The target is a protein from the fungal family Kickxellaceae that contains a family 96 carbohydrate-binding module.

Target sequence: MKVIAILSALATVAFAKSGNNVVSTDVARDTTLAYNGFQNADGTFDALVPKGLKDTLVTFKGNRDYERILLGFDMPSKVKDPSQITKCVLHVPTPKDAPSGSYSLTAFSASSNWDEATANAQTQITSVRQVGSVSVSDKDEKPGDIDITGACQAAAEGKFSIFLDTSGPAVTFYSHQANKDKFSVDITY

Starting binder, 66 residues: QKKYERILDFDTVLQFFKLLQMIVQLENGNGGNVDRSDVVKLFDSFTPEERKQFLKFYKQYKKLQQ

This is the structural model for those sequences.
Amino acid sequence: MKVIAILSALATVAFAKSGNNVVSTDVARDTTLAYNGFQNADGTFDALVPKGLKDTLVTFKGNRDYERILLGFDMPSKVKDPSQITKCVLHVPTPKDAPSGSYSLTAFSASSNWDEATANAQTQITSVRQVGSVSVSDKDEKPGDIDITGACQAAAEGKFSIFLDTSGPAVTFYSHQANKDKFSVDITY
Amino acid sequence: QKKYERILDFDTVLQFFKLLQMIVQLENGNGGNVDRSDVVKLFDSFTPEERKQFLKFYKQYKKLQQ
Repeated sequence: MKVIAILSALATVAFAKSGNNVVSTDVARDTTLAYNGFQNADGTFDALVPKGLKDTLVTFKGNRDYERILLGFDMPSKVKDPSQITKCVLHVPTPKDAPSGSYSLTAFSASSNWDEATANAQTQITSVRQVGSVSVSDKDEKPGDIDITGACQAAAEGKFSIFLDTSGPAVTFYSHQANKDKFSVDITY
Repeated sequence: QKKYERILDFDTVLQFFKLLQMIVQLENGNGGNVDRSDVVKLFDSFTPEERKQFLKFYKQYKKLQQ
């Protein structure tokens, strides 16, 4: 019994990376922030146009402009204390469109003080640090999972947020408004 | 997108964001260290055309806040 209890504790520690409790949540808010100096045909500055109610999300990194995807999640109520989270995995859906060559997607934790309907490039959203990335070599394949544990652990007021950036040419996804493949997170706690 | 064109350098857009924040802080009465003279200095540092574009930019921002 005592030796079994010690081995059970060691097995429990070995499984702590996988965790015993897993809960899933879908993206609740998403938008594209367009960092550019463009004016649209209707006279509006593109950087101020809120894009959160569109059916698509876009990220690209150009020489003089870029766009970032911003994803917002509600922390499931079962997770009482975000600091107890041992693993968070962002499931990246198949892009609606992606470059023909290889690319990478990088996730940064971000503050959740933004509103989907109004957020734009002017909105004061803090990108606090990179939390994970994934490399993609086939544009038609699912990109795979990104470890975002640090962003989930930084949740505040029951929310956490992620910036998602591509390495170069545009990558397009369906937003949660499209009712198609969505970003989701598995949280182990 | 063929329907829009670059009319501002992105560095100028960043200065528009800075000026906008300063104005908003003064309007809210919780401006901290923002002085009206700082607003005037930054706005006056723009070219006449940039000032015209900022007024349009500011009007668009205010419409979004309604």

The site consists mostly of loops. The binder's N-terminal loop runs along target residues Gly37 to Ala41, near Asp46, Arg64 and Asp65. Its first helix faces the target's Tyr35, Asn36 and Ala121 to Gln124, and its third covers Phe45, Leu48 and Pro50.

All structures and binding changes here are computed rather than measured. Each variant is made from, and compared with, the reference: the best design so far, initially the starting binder.

Under R6T+F17L, predicted affinity for the target goes down. Binder Arg6 lies against target Phe38 and Arg64 and forms a salt bridge with Asp65, whereas the short, neutral threonine only grazes Gly37 and Phe38. Leucine at 17 keeps phenylalanine's contacts with target Ala121 and Gln122, so position 6 is the likelier cause.

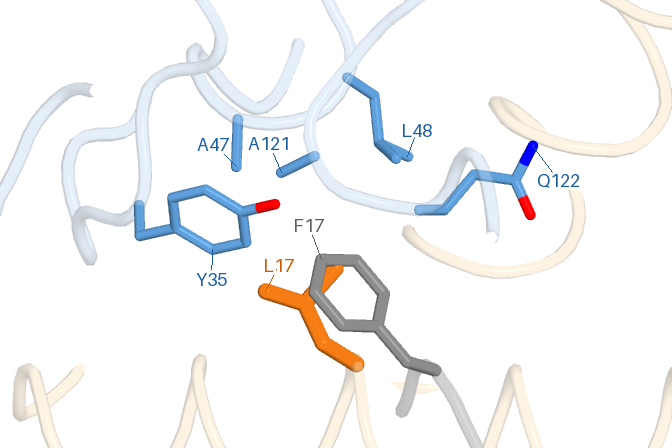
F17L near target Tyr35, Ala121 and Gln122, with the old side chain gray, the new one orange and target residues blue. Only one of the repeated predictions is pictured each time, with dashes for its possible hydrogen bonds; the text counts only contacts that most of the models share.

The R6T+I7L variant is predicted to bind less strongly than the reference. The salt bridge is again missing. Leucine at 7 also gives up isoleucine's packing on target Gln39 and Phe45, and the backbone hydrogen bonds from binder positions 5 and 7 disappear, suggesting a loosened loop.

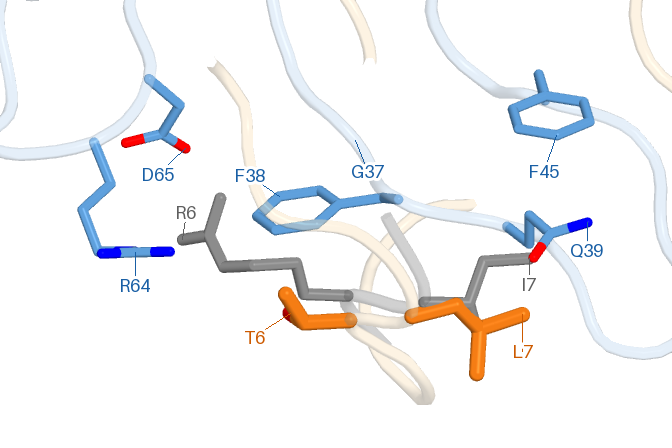
R6T+I7L near target Gly37, Phe38, Phe45 and Asp65.

The K3R+L8A variant, set against the reference, is a weaker binder in the model. Arginine keeps the charge of Lys3 but loses its backbone hydrogen bond to target Ala41. Alanine at 8 retains the backbone bond to target Gly37 but no longer reaches Phe45.

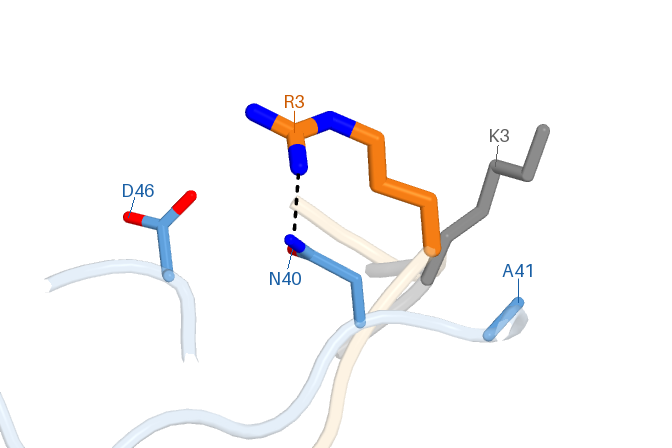
K3R near target Asn40, Ala41 and Asp46.

For Q21H+Q60R, the computed interface binds far worse. In the reference, binder Gln21 hydrogen-bonds to target Gln124, while Gln60 rests on Thr44, Phe45 and Leu48 and bonds to the Phe45 backbone. The variant cannot be placed reliably, so its own contacts are unknown.

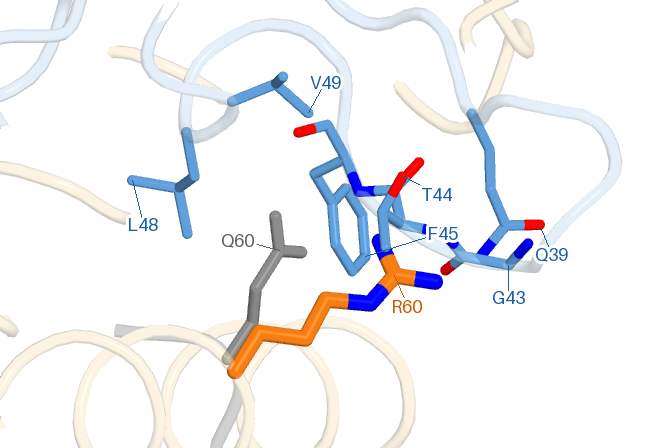
Q60R, laid onto the earlier design's pose, near target Thr44, Phe45 and Leu48.

The forecast for K3L+Y4L is likely worse binding. Position 3 loses its backbone bond to target Ala41. Leucine at 4 still meets target Phe38 and Asn40, but lacks tyrosine's reach and polar tip and no longer touches Asp46.

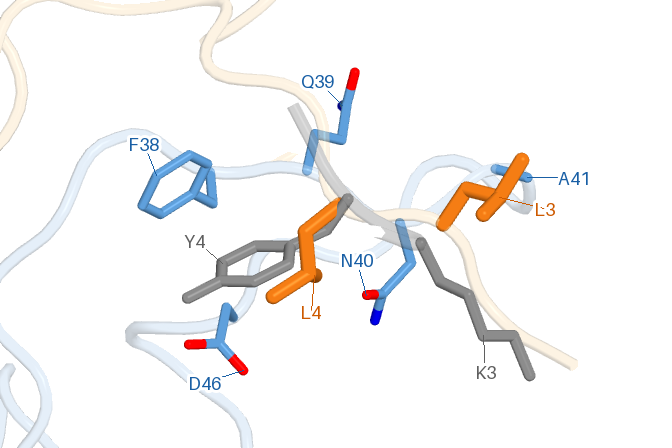
K3L+Y4L near target Phe38, Asn40, Ala41 and Asp46.

The modelled interaction between the target and E5M+F17A suffers greatly, and no dependable pose emerges. Binder Glu5 binds target Gln39 through its backbone, which methionine could also offer. Alanine removes the ring that covers target Ala121 and Gln122, a plausible but unproven cause.

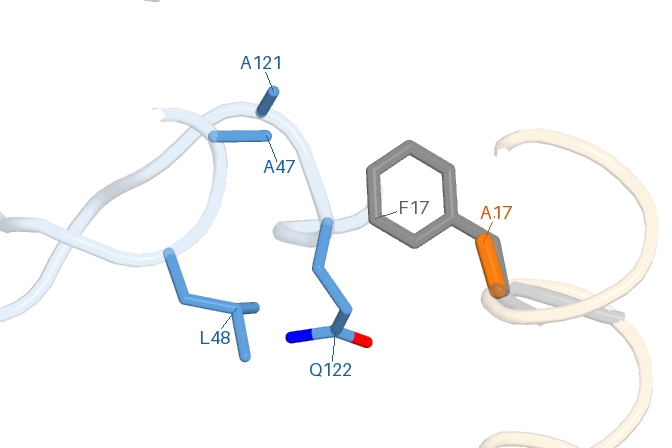
F17A, laid onto the earlier design's pose, near target Ala121 and Gln122.

Under L8N+L64Y, predicted affinity falls. Polar asparagine loses Leu8's backbone bond to target Gly37 and most of its contact with Phe45, and neighboring binder Ile7 loses both as well. Tyrosine at 64 touches target Leu48 and Pro50, as leucine does.

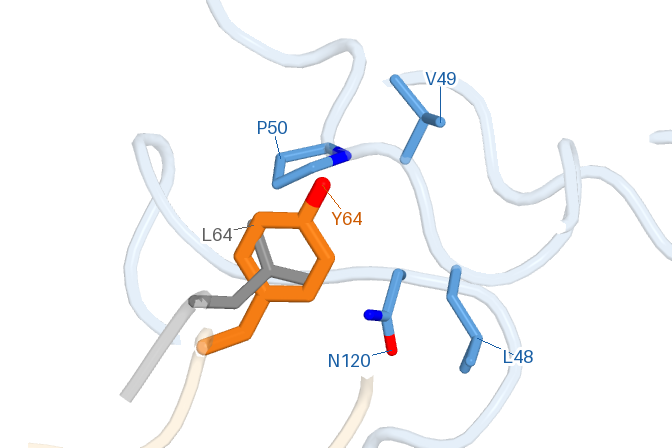
L64Y near target Leu48, Val49 and Pro50.

The L8K+L64Y variant is also expected to bind less strongly than the reference. Lysine at 8 finds no lasting contact. Tyr64 adds target Val49, and binder Asp11 pairs with target Arg64, without making up the deficit. A nonpolar side chain of some size appears to suit position 8, beside the target's Phe45 ring.

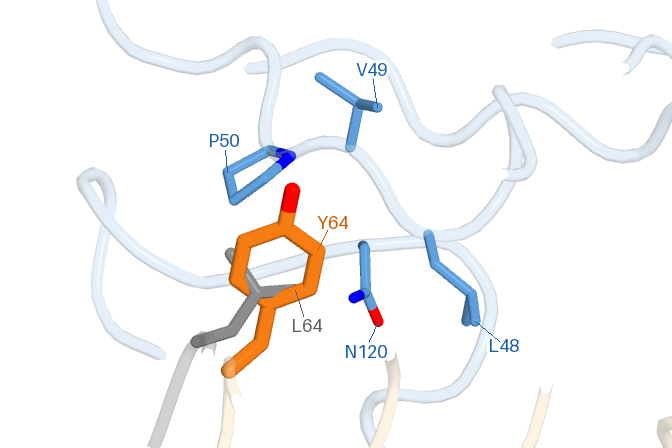
L64Y beside target Leu48, Val49, Pro50 and Asn120.

Set against the reference, F10W+Q21T is a weaker predicted binder. The larger tryptophan keeps Phe10's contacts with target Tyr35 and Asn36 but loses Tyr66. Threonine at 21 seems too short to hold target Gln124.

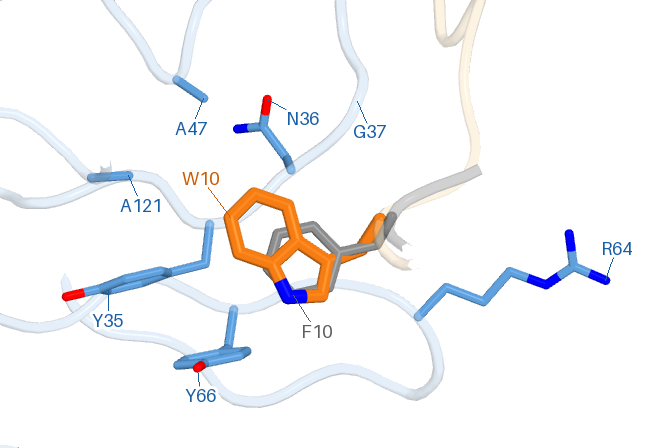
F10W near target Tyr35, Asn36 and Tyr66.

For Y61L+L64K, the modelled interface binds much worse. Binder Tyr61 normally rests on target Gln122, and Leu64 on Leu48 and Pro50. A charge beside that nonpolar pair may be costly, but the pose is too uncertain to tell.

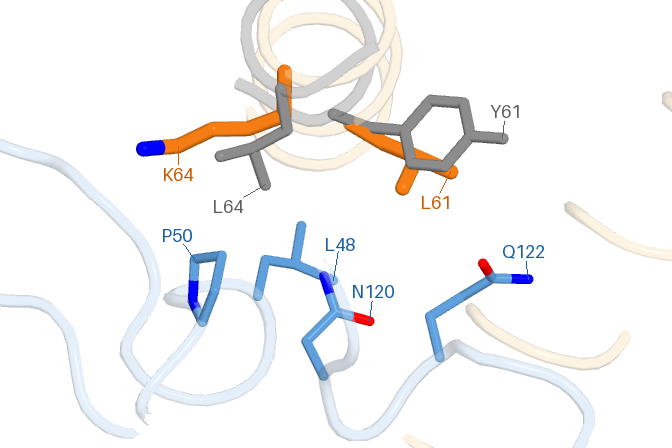
Y61L+L64K near target Leu48, Pro50 and Gln122.

The forecast for V13L+F57M is likely better binding. Binder Val13 scarcely reaches the target, whereas leucine, one carbon longer, settles against Tyr35 and Asn36. Flexible methionine preserves Phe57's contacts with target Phe45 and Leu48. The added packing may explain the gain, which comes despite losing the salt bridge from binder Asp9 to target Arg64. This variant becomes the reference.

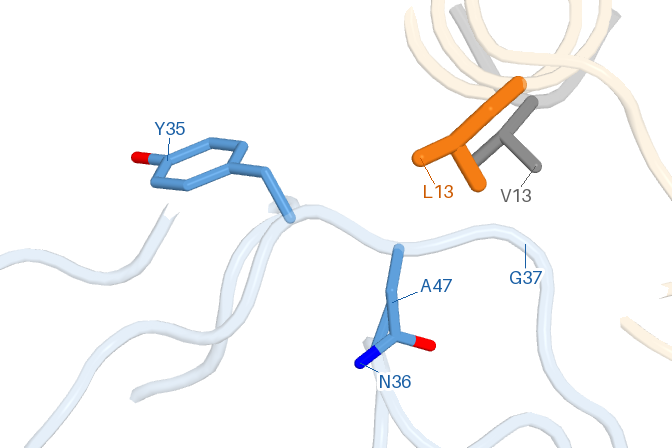
V13L near target Tyr35, Asn36 and Gly37.

The predicted interaction with L13E+Y61M suffers badly. Glutamate hydrogen-bonds to the backbone of target Asn36 but abandons Tyr35, while methionine at 61 still touches Gln122. One hydrogen bond may not repay the cost of stripping water from a carboxylate.

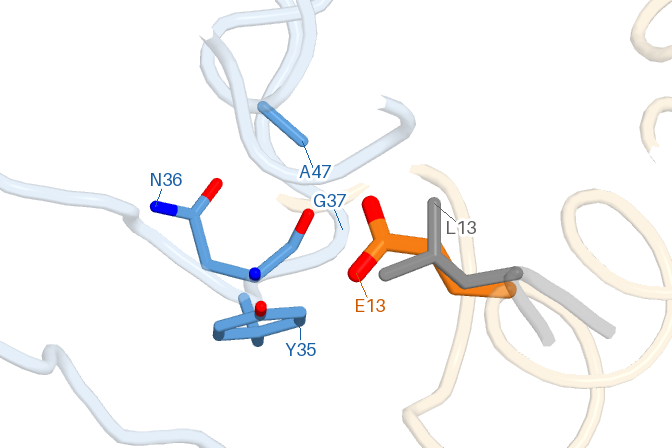
L13E near target Tyr35, Asn36 and Gly37.

Under E5I+M57V, computed affinity drops sharply. Isoleucine at 5 keeps the backbone bond to target Gln39. Valine at 57 touches target Phe45 but not Leu48, and binder Leu13 loses its packing. A short, β-branched residue may support this helical face poorly.

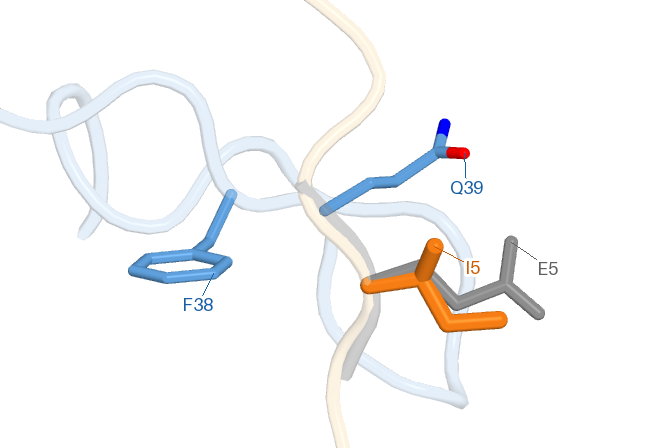
E5I near target Phe38 and Gln39.

The Y4R+Q21R variant is predicted to bind more strongly than the reference. Arginine at 4 keeps tyrosine's contact with target Phe38 and trades Asn40 for a salt bridge with Asp46. Arginine at 21 rests on target Gln124, as glutamine does. The new charge pair is the most evident explanation, and both replacements enter the reference.

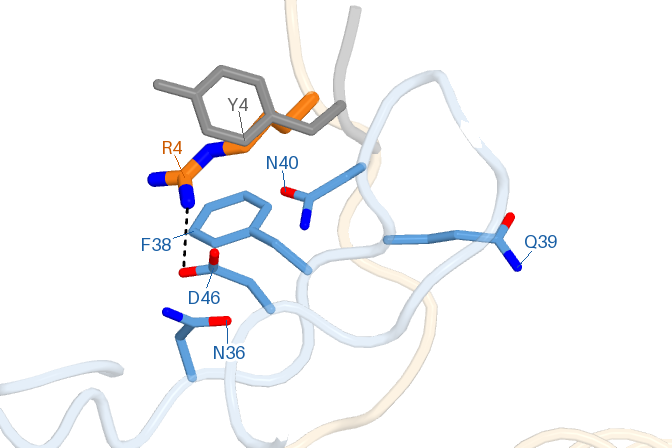
Y4R near target Phe38, Asn40 and Asp46.

The R6W+L13V variant, set against the reference, is a much weaker binder in the model. Tryptophan covers target Phe38, Arg64 and Asp65 but cannot form a salt bridge, and valine at 13 gives back the packing on Tyr35 and Asn36.

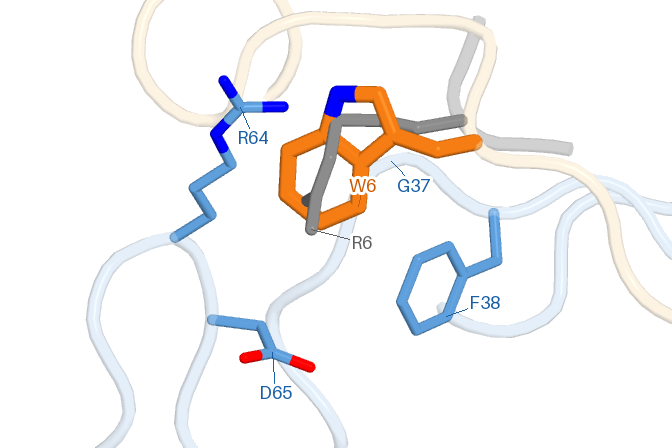
R6W near target Phe38, Arg64 and Asp65.

For R6K+F17Q, the computed interface binds far worse. Lysine, though positive, touches only target Phe38, suggesting that the bridge to Asp65 needs arginine's reach and geometry. Glutamine at 17 hydrogen-bonds with target Ala121 and Gln122, but replaces a nonpolar side chain with a polar one.

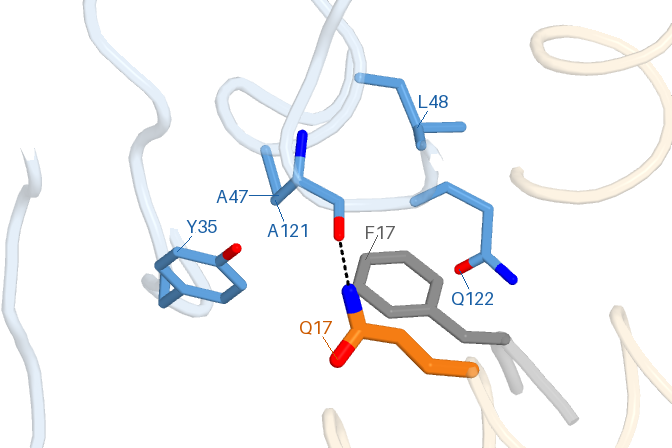
R6K+F17Q is represented by F17Q, near target Tyr35, Ala121 and Gln122.

The forecast for F10L+F17L is likely better binding. In the reference, Phe10 packs only on target Tyr66; leucine meets Tyr35 and Arg64 too. Leucine at 17 adds target Tyr35 to Ala121 and Gln122, and binder Arg21 now hydrogen-bonds to the backbone of those two residues. The smaller side chains may let the helix sit closer. Both are carried forward, F17L having earlier lost only in the company of R6T.

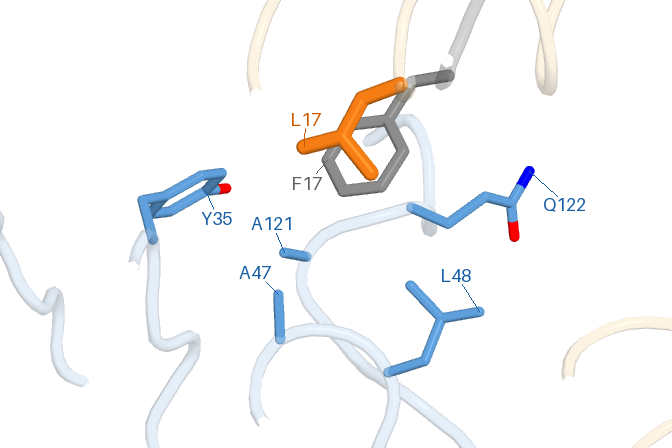
F17L near target Tyr35, Leu48, Ala121 and Gln122.

The modelled interaction with L17K+Q53H suffers severely. Lysine puts a charge where leucine meets target Tyr35, Ala121 and Gln122, and histidine replaces a glutamine lying on Phe45. Without a trustworthy pose, the two effects cannot be told apart.

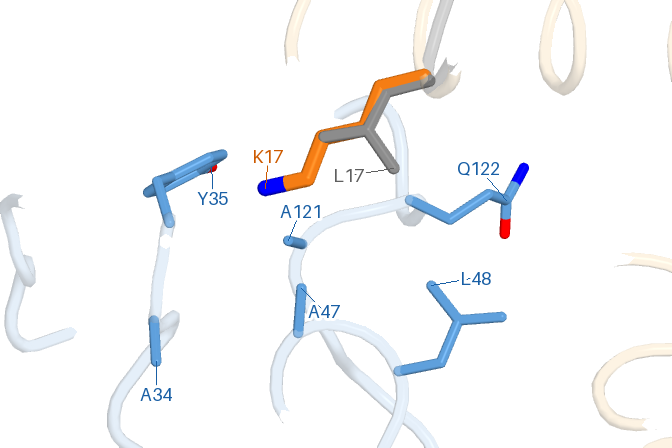
L17K, laid onto the earlier design's pose, near target Tyr35, Ala121 and Gln122.

The best design overall carries Y4R+F10L+V13L+F17L+Q21R+F57M. Its interface is modelled with confidence, and it is predicted to bind far better than the starting binder.

Final sequence: QKKRERILDLDTLLQFLKLLRMIVQLENGNGGNVDRSDVVKLFDSFTPEERKQFLKMYKQYKKLQQ

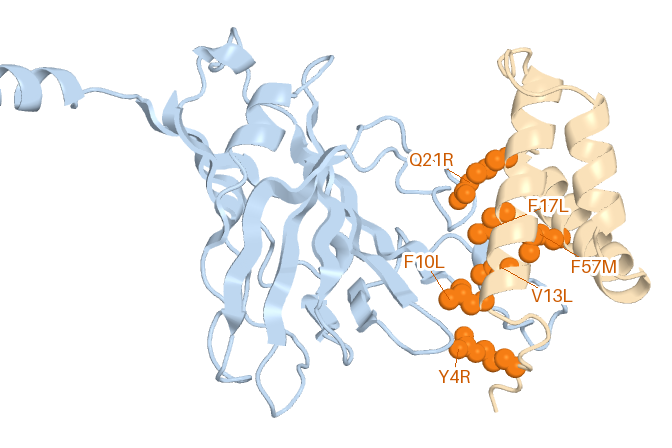
The final complex, with the target pale blue, the binder pale orange and side chains that differ from the start as orange spheres.

Because replacements come in pairs, preferences at single positions are inferences. In the binder's loop, the predictions favor backbone hydrogen bonds from positions 5, 7 and 8 to target Gln39 and Gly37, with Ile7 and Leu8 against Phe45. They also favor arginines at 4 and 6, paired with target Asp46 and Asp65.

On the first helix, they favor leucines at 10, 13 and 17 around target Tyr35, and a long hydrogen-bond donor such as arginine at 21, reaching the loop from Ala121 to Gln124. On the third, they favor Met57, Gln60 and Leu64 over the target's Phe45, Leu48 and Pro50 patch, with Tyr61 against Gln122.

The changes to avoid, as predicted, are replacing binder Arg6, even with lysine, shortening positions 8, 13 or 57 to alanine or valine, and putting polar or charged side chains at 8, 13, 17 or 64.